The target is a DUF4440 domain-containing protein from Sphingobacteriaceae.

Target sequence: MESEILKLEAQLIAAILSSDVKVLDQLLHDELIFVNHLGMVLSKKEDLAPHISGDLKITELAVLNQQLHLFGDTCAVVVSKNIRGIYLDQPFENGVKFTRIWKLFNEHWKVIAASSVSC

Starting nanobody, numbered sequentially rather than by an antibody scheme: QVQLQESGGGLVQAGGSLRLSCAASGSISGLRVDTWYRQAPGKQREWVATMVDETYIEYASSVEGRFTLSRDNAKNTVYLQMNSLKPEDTAVYYCNLKQYFLSYWGQGTQVTVSS

Here is the predicted structure of the unmutated complex.
């Protein structure tokens, strides 16, 4: 199960880098609650919107540290990343620490909650 | 590239009011957070108020009930309405705009409250 979550985390990163909204839609629960690094509370639709519009392009998403805590059908992931990208034609770079909660639904793991802080 | 211009500062008597404006130019999206800070002479910059969205506006305890933060999206302008001003409100006021990982600062506007 931990190796499965590691694969899913890698798939999520790849989808973010490619703005693969189809894969993101499959990995994110429809009722996702995400608190971003600015303190905004976002739904799944709001989290996906900058990828769909093209306002956001993540060009680098380097994992620096990752921890998993498995609780049966639920897994908490804490991951530290360096992120580079372009937002509204302006380049950016920042460190971010995420907490992500994966839950198992009928043999499919989905992200049900996440939060991030800048670091 | 976004640029911020503060205005509306000046000299006012204690108990008076001022409205500060922070006008943004350039590409602005709906993913923005607007903050006011202030810095009095010889003191560290302190947080005043933050607008995450129209439903999530926070104020420092020292200004709550006296200051009101608002935004006019059509003009790309954020306002800080300052009522019941006190001499301890005297400072340079700075606006800050964040959008995703981008952060922009104005050059500041002086507010002086005389007793």
């Amino acid at each position: 199960m931990e190796s499965e979550i590691l694969k899913l985390e890698a798939q999520l990163i790849a989808a973010i880098l490619s703005s693969d909204v189809k894969v993101l839609d499959q990995l994110l629960h429809d009722e996702l609650i995400f608190v971003n690094h600015l303190g905004m509370v976002l739904s799944k639709k709001e989290d996906l919107a900058p990828h769909i519009s093209g306002d956001l392009k993540i060009t680098e998403l380097a994992v620096l540290n990752q921890q998993l805590h498995l609780f049966g059908d639920t897994c908490a992931v804490v991951v530290s990343k360096n992120i580079r990208g372009i937002y509204l034609d302006q380049p950016f770079e920042n460190g971010v620490k995420f907490t992500r909660i994966w839950k198992l639904f009928n043999e499919h793991w989905k992200v049900i909650a996440a939060s991030s802080v800048s670091c | 590239q976004v640029q911020l211009q503060e205005s509306g500062g000046g000299l006012v008597q204690a108990g008076g009011s001022l409205r500060l404006s922070c006008a943004a130019s350039g590409s602005i999206s709906g993913l923005r957070v607007d903050t006011w800070y202030r810095q009095a002479p010889g003191k560290q910059r302190e947080w005043v108020a933050t607008m995450v969205d129209e439903t999530y506006i926070e104020y420092a305890s020292s200004v709550e009930g006296r200051f009101t933060l608002s935004r006019d999206n059509a003009k790309n302008t954020v306002y800080l309405q300052m009522n019941s001003l006190k001499p301890e409100d005297t400072a340079v006021y700075y606006c800050n705009l964040k959008q995703y990982f981008l952060s922009y600062w104005g050059q500041g506007t002086q507010v002086t409250v005389s007793s």

All structures and mutation effects here come from computational prediction, not from measurement.

The first trial makes V33I, Y100W and Y104T in the nanobody. V33, in CDR1, rests on target L38, and Y104 grazes target Q90. Y100, in CDR3, lies against target H37, L56, Y87 and F92, with a backbone hydrogen bond to H37. The variant is expected to be a far weaker binder, so the starting design remains the baseline. No reliable pose emerges. The larger residues at 33 and 100 may crowd the interface, but their effects cannot be separated.

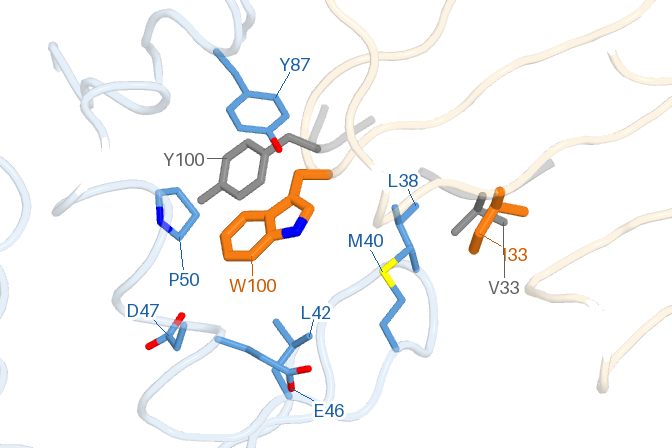
Y100W and V33I, with old side chains gray, new ones orange, and target L38, M40, L42, E46, D47, P50 and Y87 blue. Each close-up shows one of several predicted models, with close polar atoms joined by dashes; the text goes by what most predictions agree on, which may be fewer bonds.

Next come S29N, Y100Q and L102I. Like Y100, both S29 and L102 touch target Y87: S29 hydrogen-bonds to it, while L102 also reaches target Q90 and F92. The set is predicted to be strongly deleterious, and the nanobody cannot be placed with confidence. Disturbing several partners of Y87 at once, including trading a ring for a flexible amide, is a plausible cause.

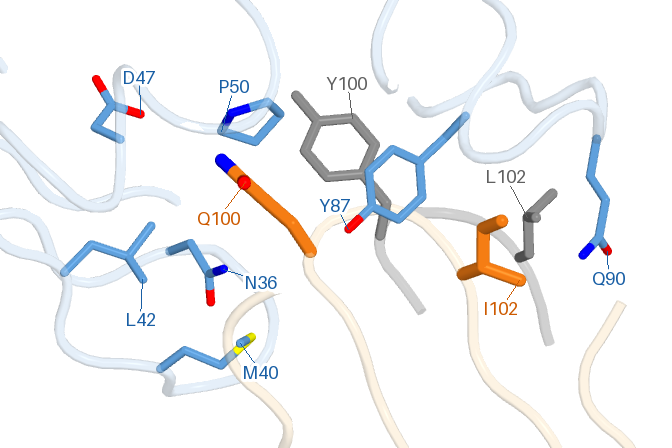
Y100Q and L102I with target N36, M40, L42, D47, P50, Y87 and Q90.

G30A adds a methyl group to a CDR1 glycine that only brushes target M40. It comes out ahead in the prediction and joins the baseline. A30 makes no consistent contact with the target, so contacts do not explain the gain. Alanine allows fewer backbone conformations than glycine and may steady the loop between binder S29 and L31.

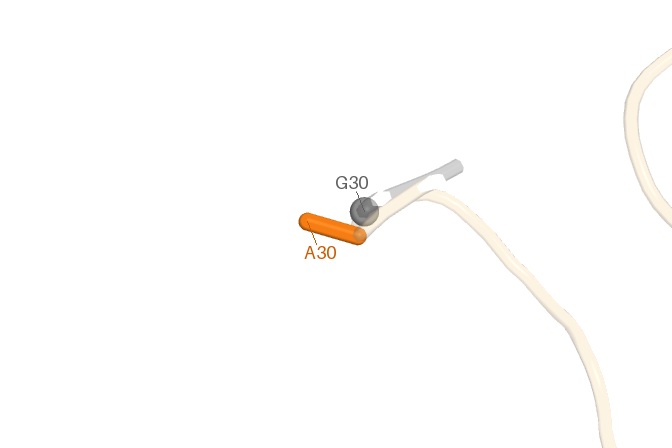
G30A, with no target residue close enough to draw.

The following trial combines Y100H, F101R and Y104F. Y100 sits by target H37 and Y104 at the edge near Q90, while F101 nestles among target H37, I83, F92, N94 and V96. The variant is predicted to bind far more weakly and has no dependable pose. Arginine would bring a charge into a largely hydrophobic patch, which is probably costly, though the other mutations may contribute.

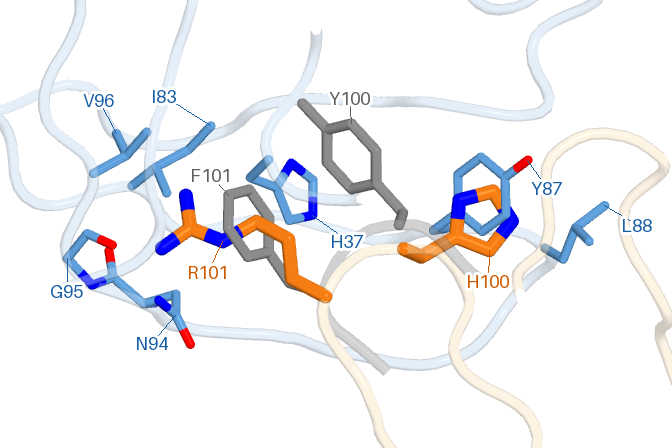
F101R and Y100H, overlaid on the baseline pose, with target H37, I83, Y87, L88, N94, G95 and V96.

L31I, Y100L and F101T replace the same neighbouring CDR3 rings, along with a leucine that leans on target M40. This combination falls far behind in the prediction, with its binding mode unresolved. No charge is introduced here, which suggests that losing broad aromatic surfaces may be damaging in itself, although L31I clouds that reading.

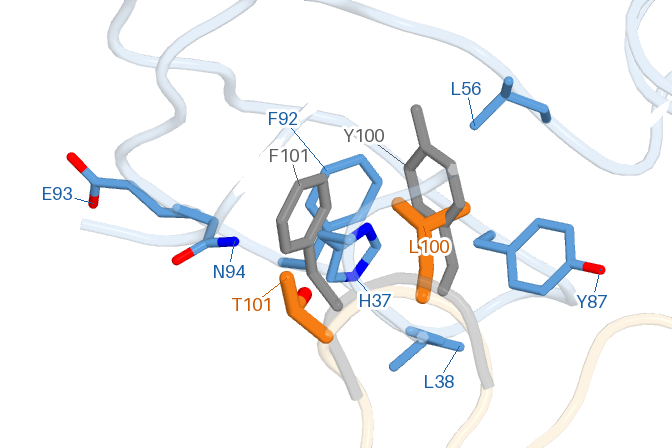
Y100L and F101T with target H37, L38, L56, Y87, F92, E93 and N94.

I28V, V52I and Y56D lie outside CDR3. I28 skims target L88; in CDR2, V52 contacts target M40 and Y56 has no lasting partner. Together they are predicted to stabilize the complex, and all are carried forward. V28 still skims L88, I52 stays on M40, and D56 just reaches target G39. The extra carbon of isoleucine may fill the space beside M40 better, but no variant isolates it.

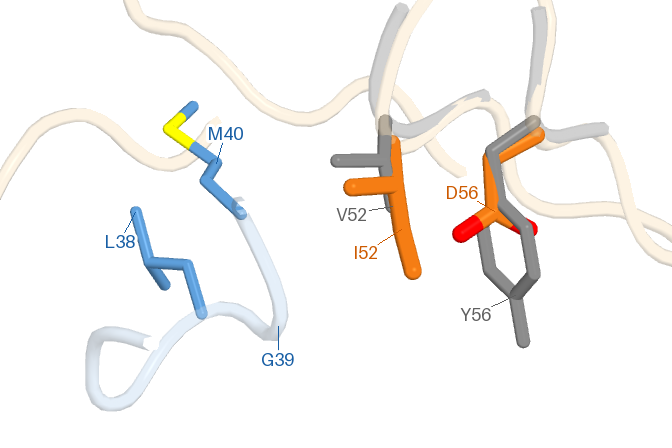
V52I and Y56D with target L38, G39 and M40.

In S27L, R32L and Y100I, the old serine lightly touches target L88, the arginine grazes target M40, and the tyrosine spans target H37, L56, Y87 and F92. Predicted binding is much weaker. I100 keeps the backbone hydrogen bond but packs only against Y87, while L27 leaves L88 and L32 remains marginal. Binder S29 also loses Y87 and binder F101 loses target V96, although F101 picks up L56 and binder L102 gains L88. The interface seems to shift, perhaps because isoleucine cannot fill the ring's space.

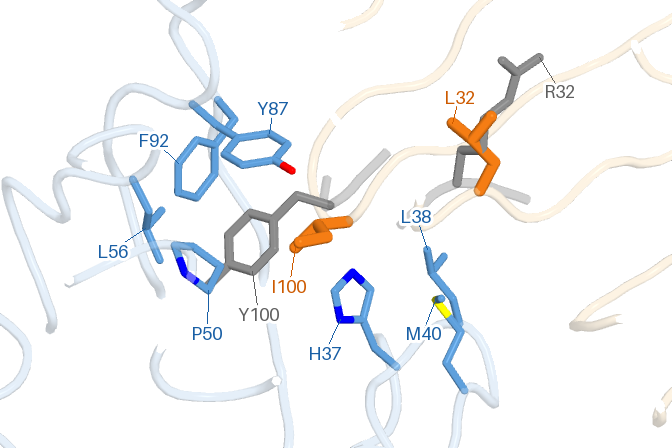
Y100I and R32L with target H37, L38, M40, P50, L56, Y87 and F92.

L31N, Y100Q and L102W alter the leucine on target M40, the tyrosine on target H37 and its surroundings, and the leucine on target Y87 and Q90. They are predicted to destabilize the complex severely. Without a trustworthy pose the cause is uncertain, but the amides sacrifice hydrophobic surface and the tryptophan may be too bulky.

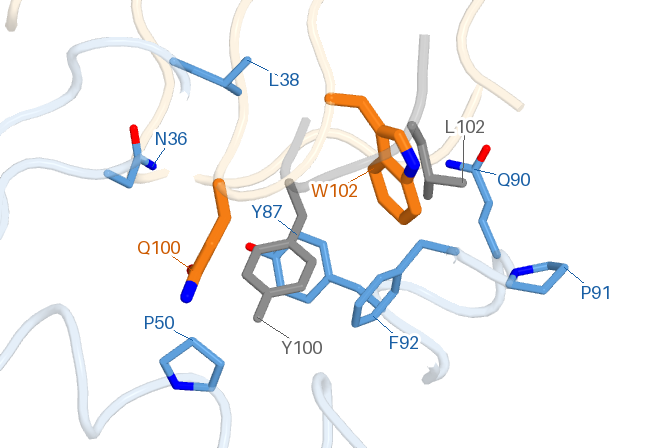
Y100Q and L102W with target N36, L38, P50, Y87, Q90, P91 and F92.

Another trial brings R32N, I52M and F101W. R32 is at the fringe of target M40, I52 lies against it, and F101 occupies the patch around target I83 and V96. The variant comes out behind in the prediction. W101 retains the phenylalanine's partners and adds target S118, M52 moves from M40 to target L38 and G39, and N32 stays peripheral. Binder S27 also settles against target L88. Added contacts need not mean a better fit: the indole may be cramped, or leaving M40 may cost more than is gained.

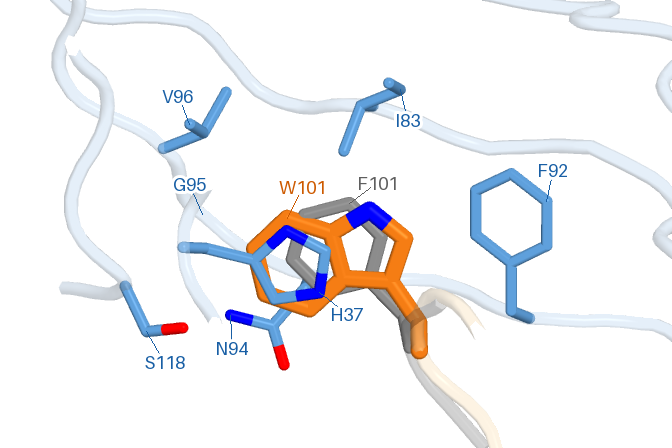
F101W with target H37, I83, F92, N94, G95, V96 and S118.

D34L changes a CDR1 aspartate that has no regular contact with the target. The mutation is predicted to be neutral and is not kept. L34 does not engage the target either, which probably explains why removing the charge matters so little.

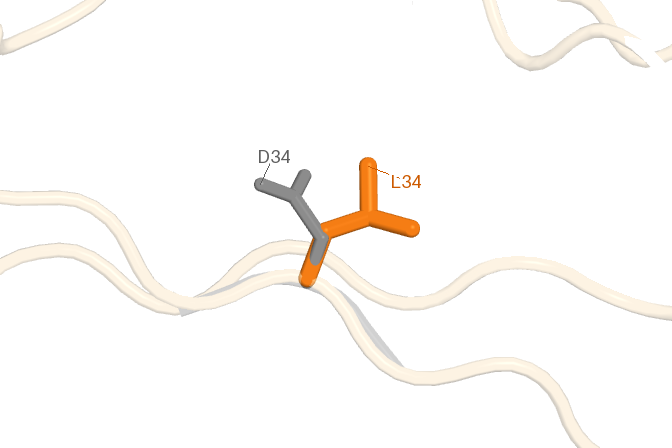
D34L, with no target residue within drawing range.

D34L then appears alongside R32Y and E58F. Of the old residues, only R32 reaches the target, glancing off M40. This design is expected to be a stronger binder and becomes the baseline. Y32 touches M40 just as lightly, and neither L34 nor F58 finds a steady partner, so their contacts offer no explanation. Since D34L alone is neutral, the gain presumably involves R32Y, E58F or the combination, possibly through better support of the loops.

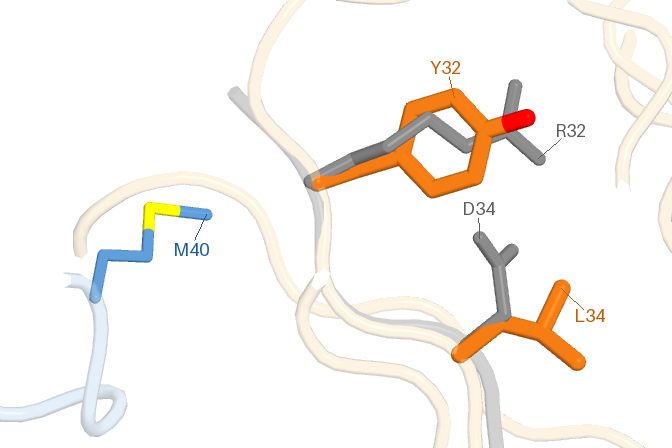
R32Y and D34L with target M40.

L31K, V33I and Y100Q follow. L31 rests on target M40, V33 now contacts both L38 and M40, and Y100 holds its place among target H37, L56, Y87 and F92. The prediction puts this variant far behind. Yet K31 keeps M40 and forms a salt bridge with target E46, and Q100 adds a hydrogen bond to H37 beside the backbone one. However, Q100 packs against Y87 alone, and I33 keeps only L38. The new polar interactions apparently cannot repay the lost packing.

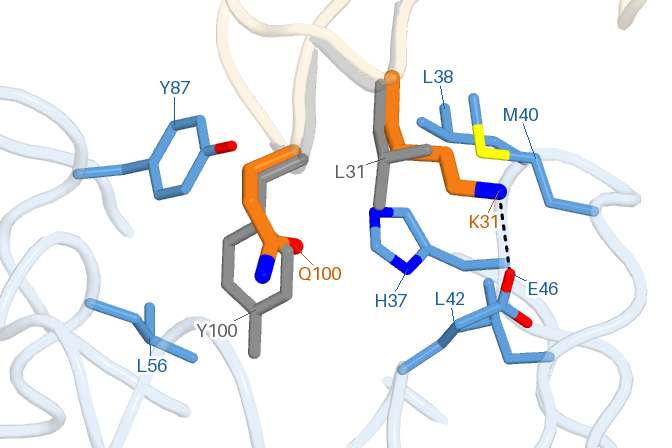
Y100Q and L31K with target H37, L38, M40, L42, E46, L56 and Y87.

With L31P, F101T and L102T, the residues replaced are those covering target M40, the I83 and V96 patch, and the surface of Y87, Q90 and F92. A much weaker binder is expected, and no convincing pose is found. The threonines are probably too small and polar to cover those surfaces, and proline may also distort CDR1.

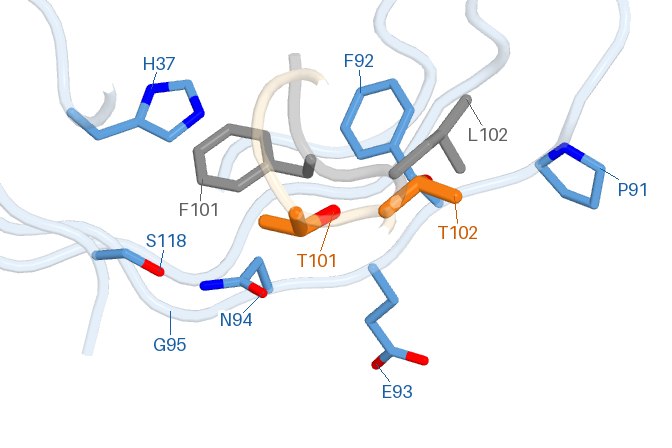
F101T and L102T, overlaid on the baseline pose, with target H37, P91, F92, E93, N94, G95 and S118.

The next set is I52M, D56E and L102S. I52 sits against target G39 and M40, D56 grazes G39, and L102 covers target Y87, Q90 and F92. The mutations are predicted to be deleterious. M52 keeps only G39, E56 remains marginal, and S102 scarcely reaches Q90. Lost hydrophobic contact is the likely cost. Both variants carrying M52 lose its packing with M40, though neither tests it alone.

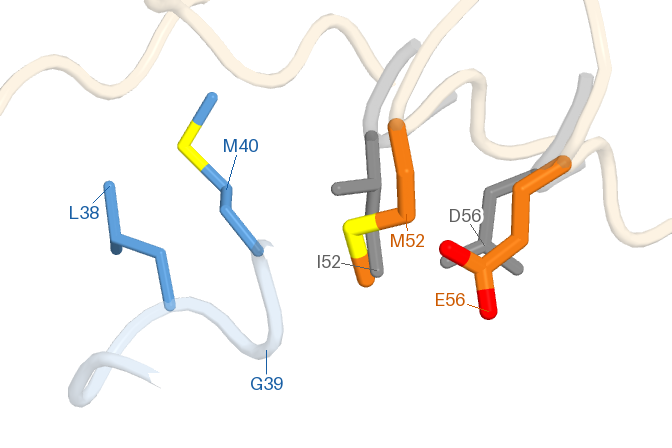
I52M and D56E with target L38, G39 and M40.

V33W puts an indole in place of the valine lying against target L38 and M40. On its own, it is predicted to destabilize the complex greatly. The pose becomes uncertain, and the simplest inference is that a space suited to valine has no room for tryptophan.

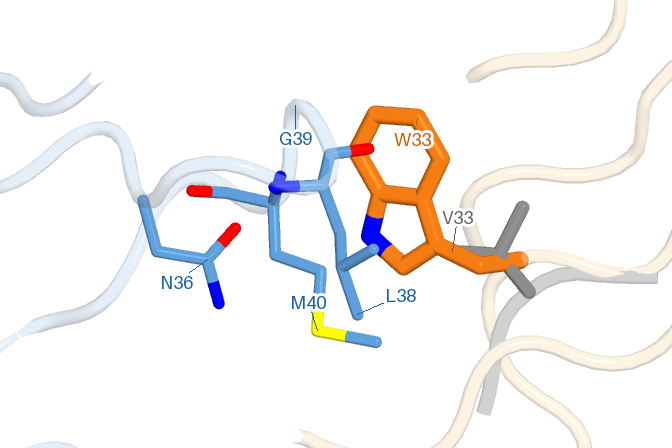
V33W, overlaid on the baseline pose, with target N36, L38, G39 and M40.

A30P revisits the CDR1 alanine, which has no persistent target partner. Predicted binding is essentially unchanged, and alanine stays. P30 also makes no steady contact. Both residues restrict the backbone, which fits the idea that this position acts through loop conformation.

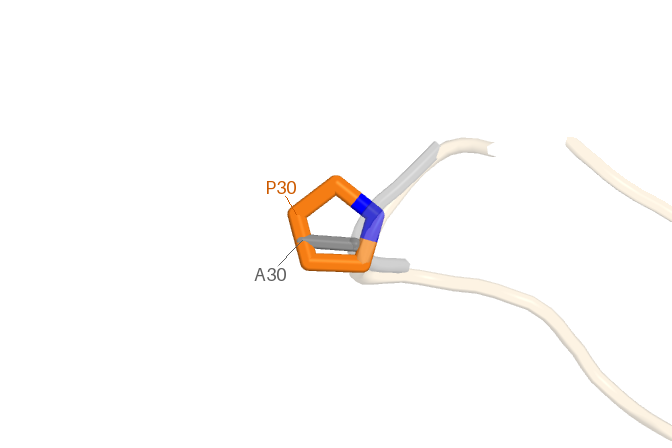
A30P, with no target residue near enough to show.

Y100F removes the hydroxyl from the ring that meets target H37, L56, Y87 and F92. It comes out level in the prediction, so the baseline keeps tyrosine. F100 preserves all that packing and the backbone hydrogen bond to H37, suggesting that the ring does the work and the hydroxyl adds little.

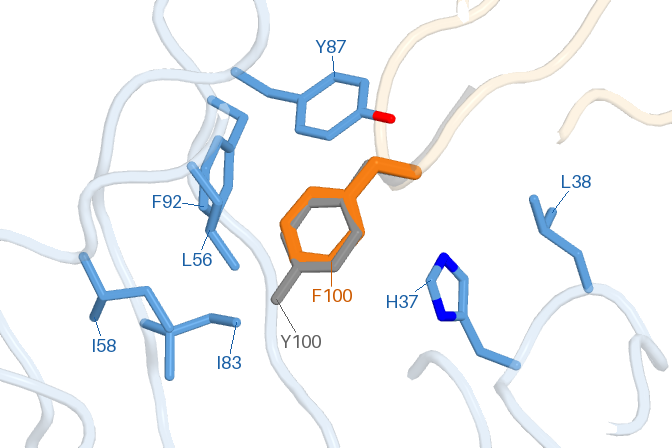
Y100F with target H37, L38, L56, I58, I83, Y87 and F92.

The best design carries I28V, G30A, R32Y, D34L, V52I, Y56D and E58F, leaving CDR3 unchanged. It has a confidently modelled interface and is predicted to bind far more tightly than the starting nanobody.

Final sequence: QVQLQESGGGLVQAGGSLRLSCAASGSVSALYVLTWYRQAPGKQREWVATMIDETDIFYASSVEGRFTLSRDNAKNTVYLQMNSLKPEDTAVYYCNLKQYFLSYWGQGTQVTVSS

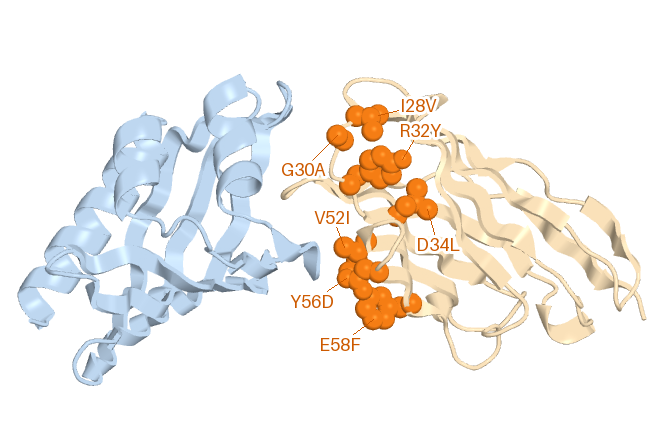
The final complex, with the target pale blue, the binder pale orange and side chains that differ from the start as orange spheres.

Against this target, the predictions favor a hydrophobic CDR3 with tyrosine or phenylalanine at 100, covering target H37, L56, Y87 and F92 while keeping the backbone hydrogen bond to H37. They also favor phenylalanine at 101 for the patch around target I83 and V96, and leucine at 102 for target Y87, Q90 and F92, although those positions are only changed in combinations. Around this core, binder S29 and Q99 hold target Y87, and binder K98 lies on target L38. The target's L38 to M40 stretch suits aliphatic side chains: leucine at 31, a compact valine at 33 and isoleucine at 52.

The predicted gains come from CDR1 and CDR2, including alanine in place of glycine at 30, and often involve residues with little direct contact. The things to avoid are a bulky residue at 33, small, polar or charged replacements across 100 to 102, and trading hydrophobic packing for a new hydrogen bond or salt bridge.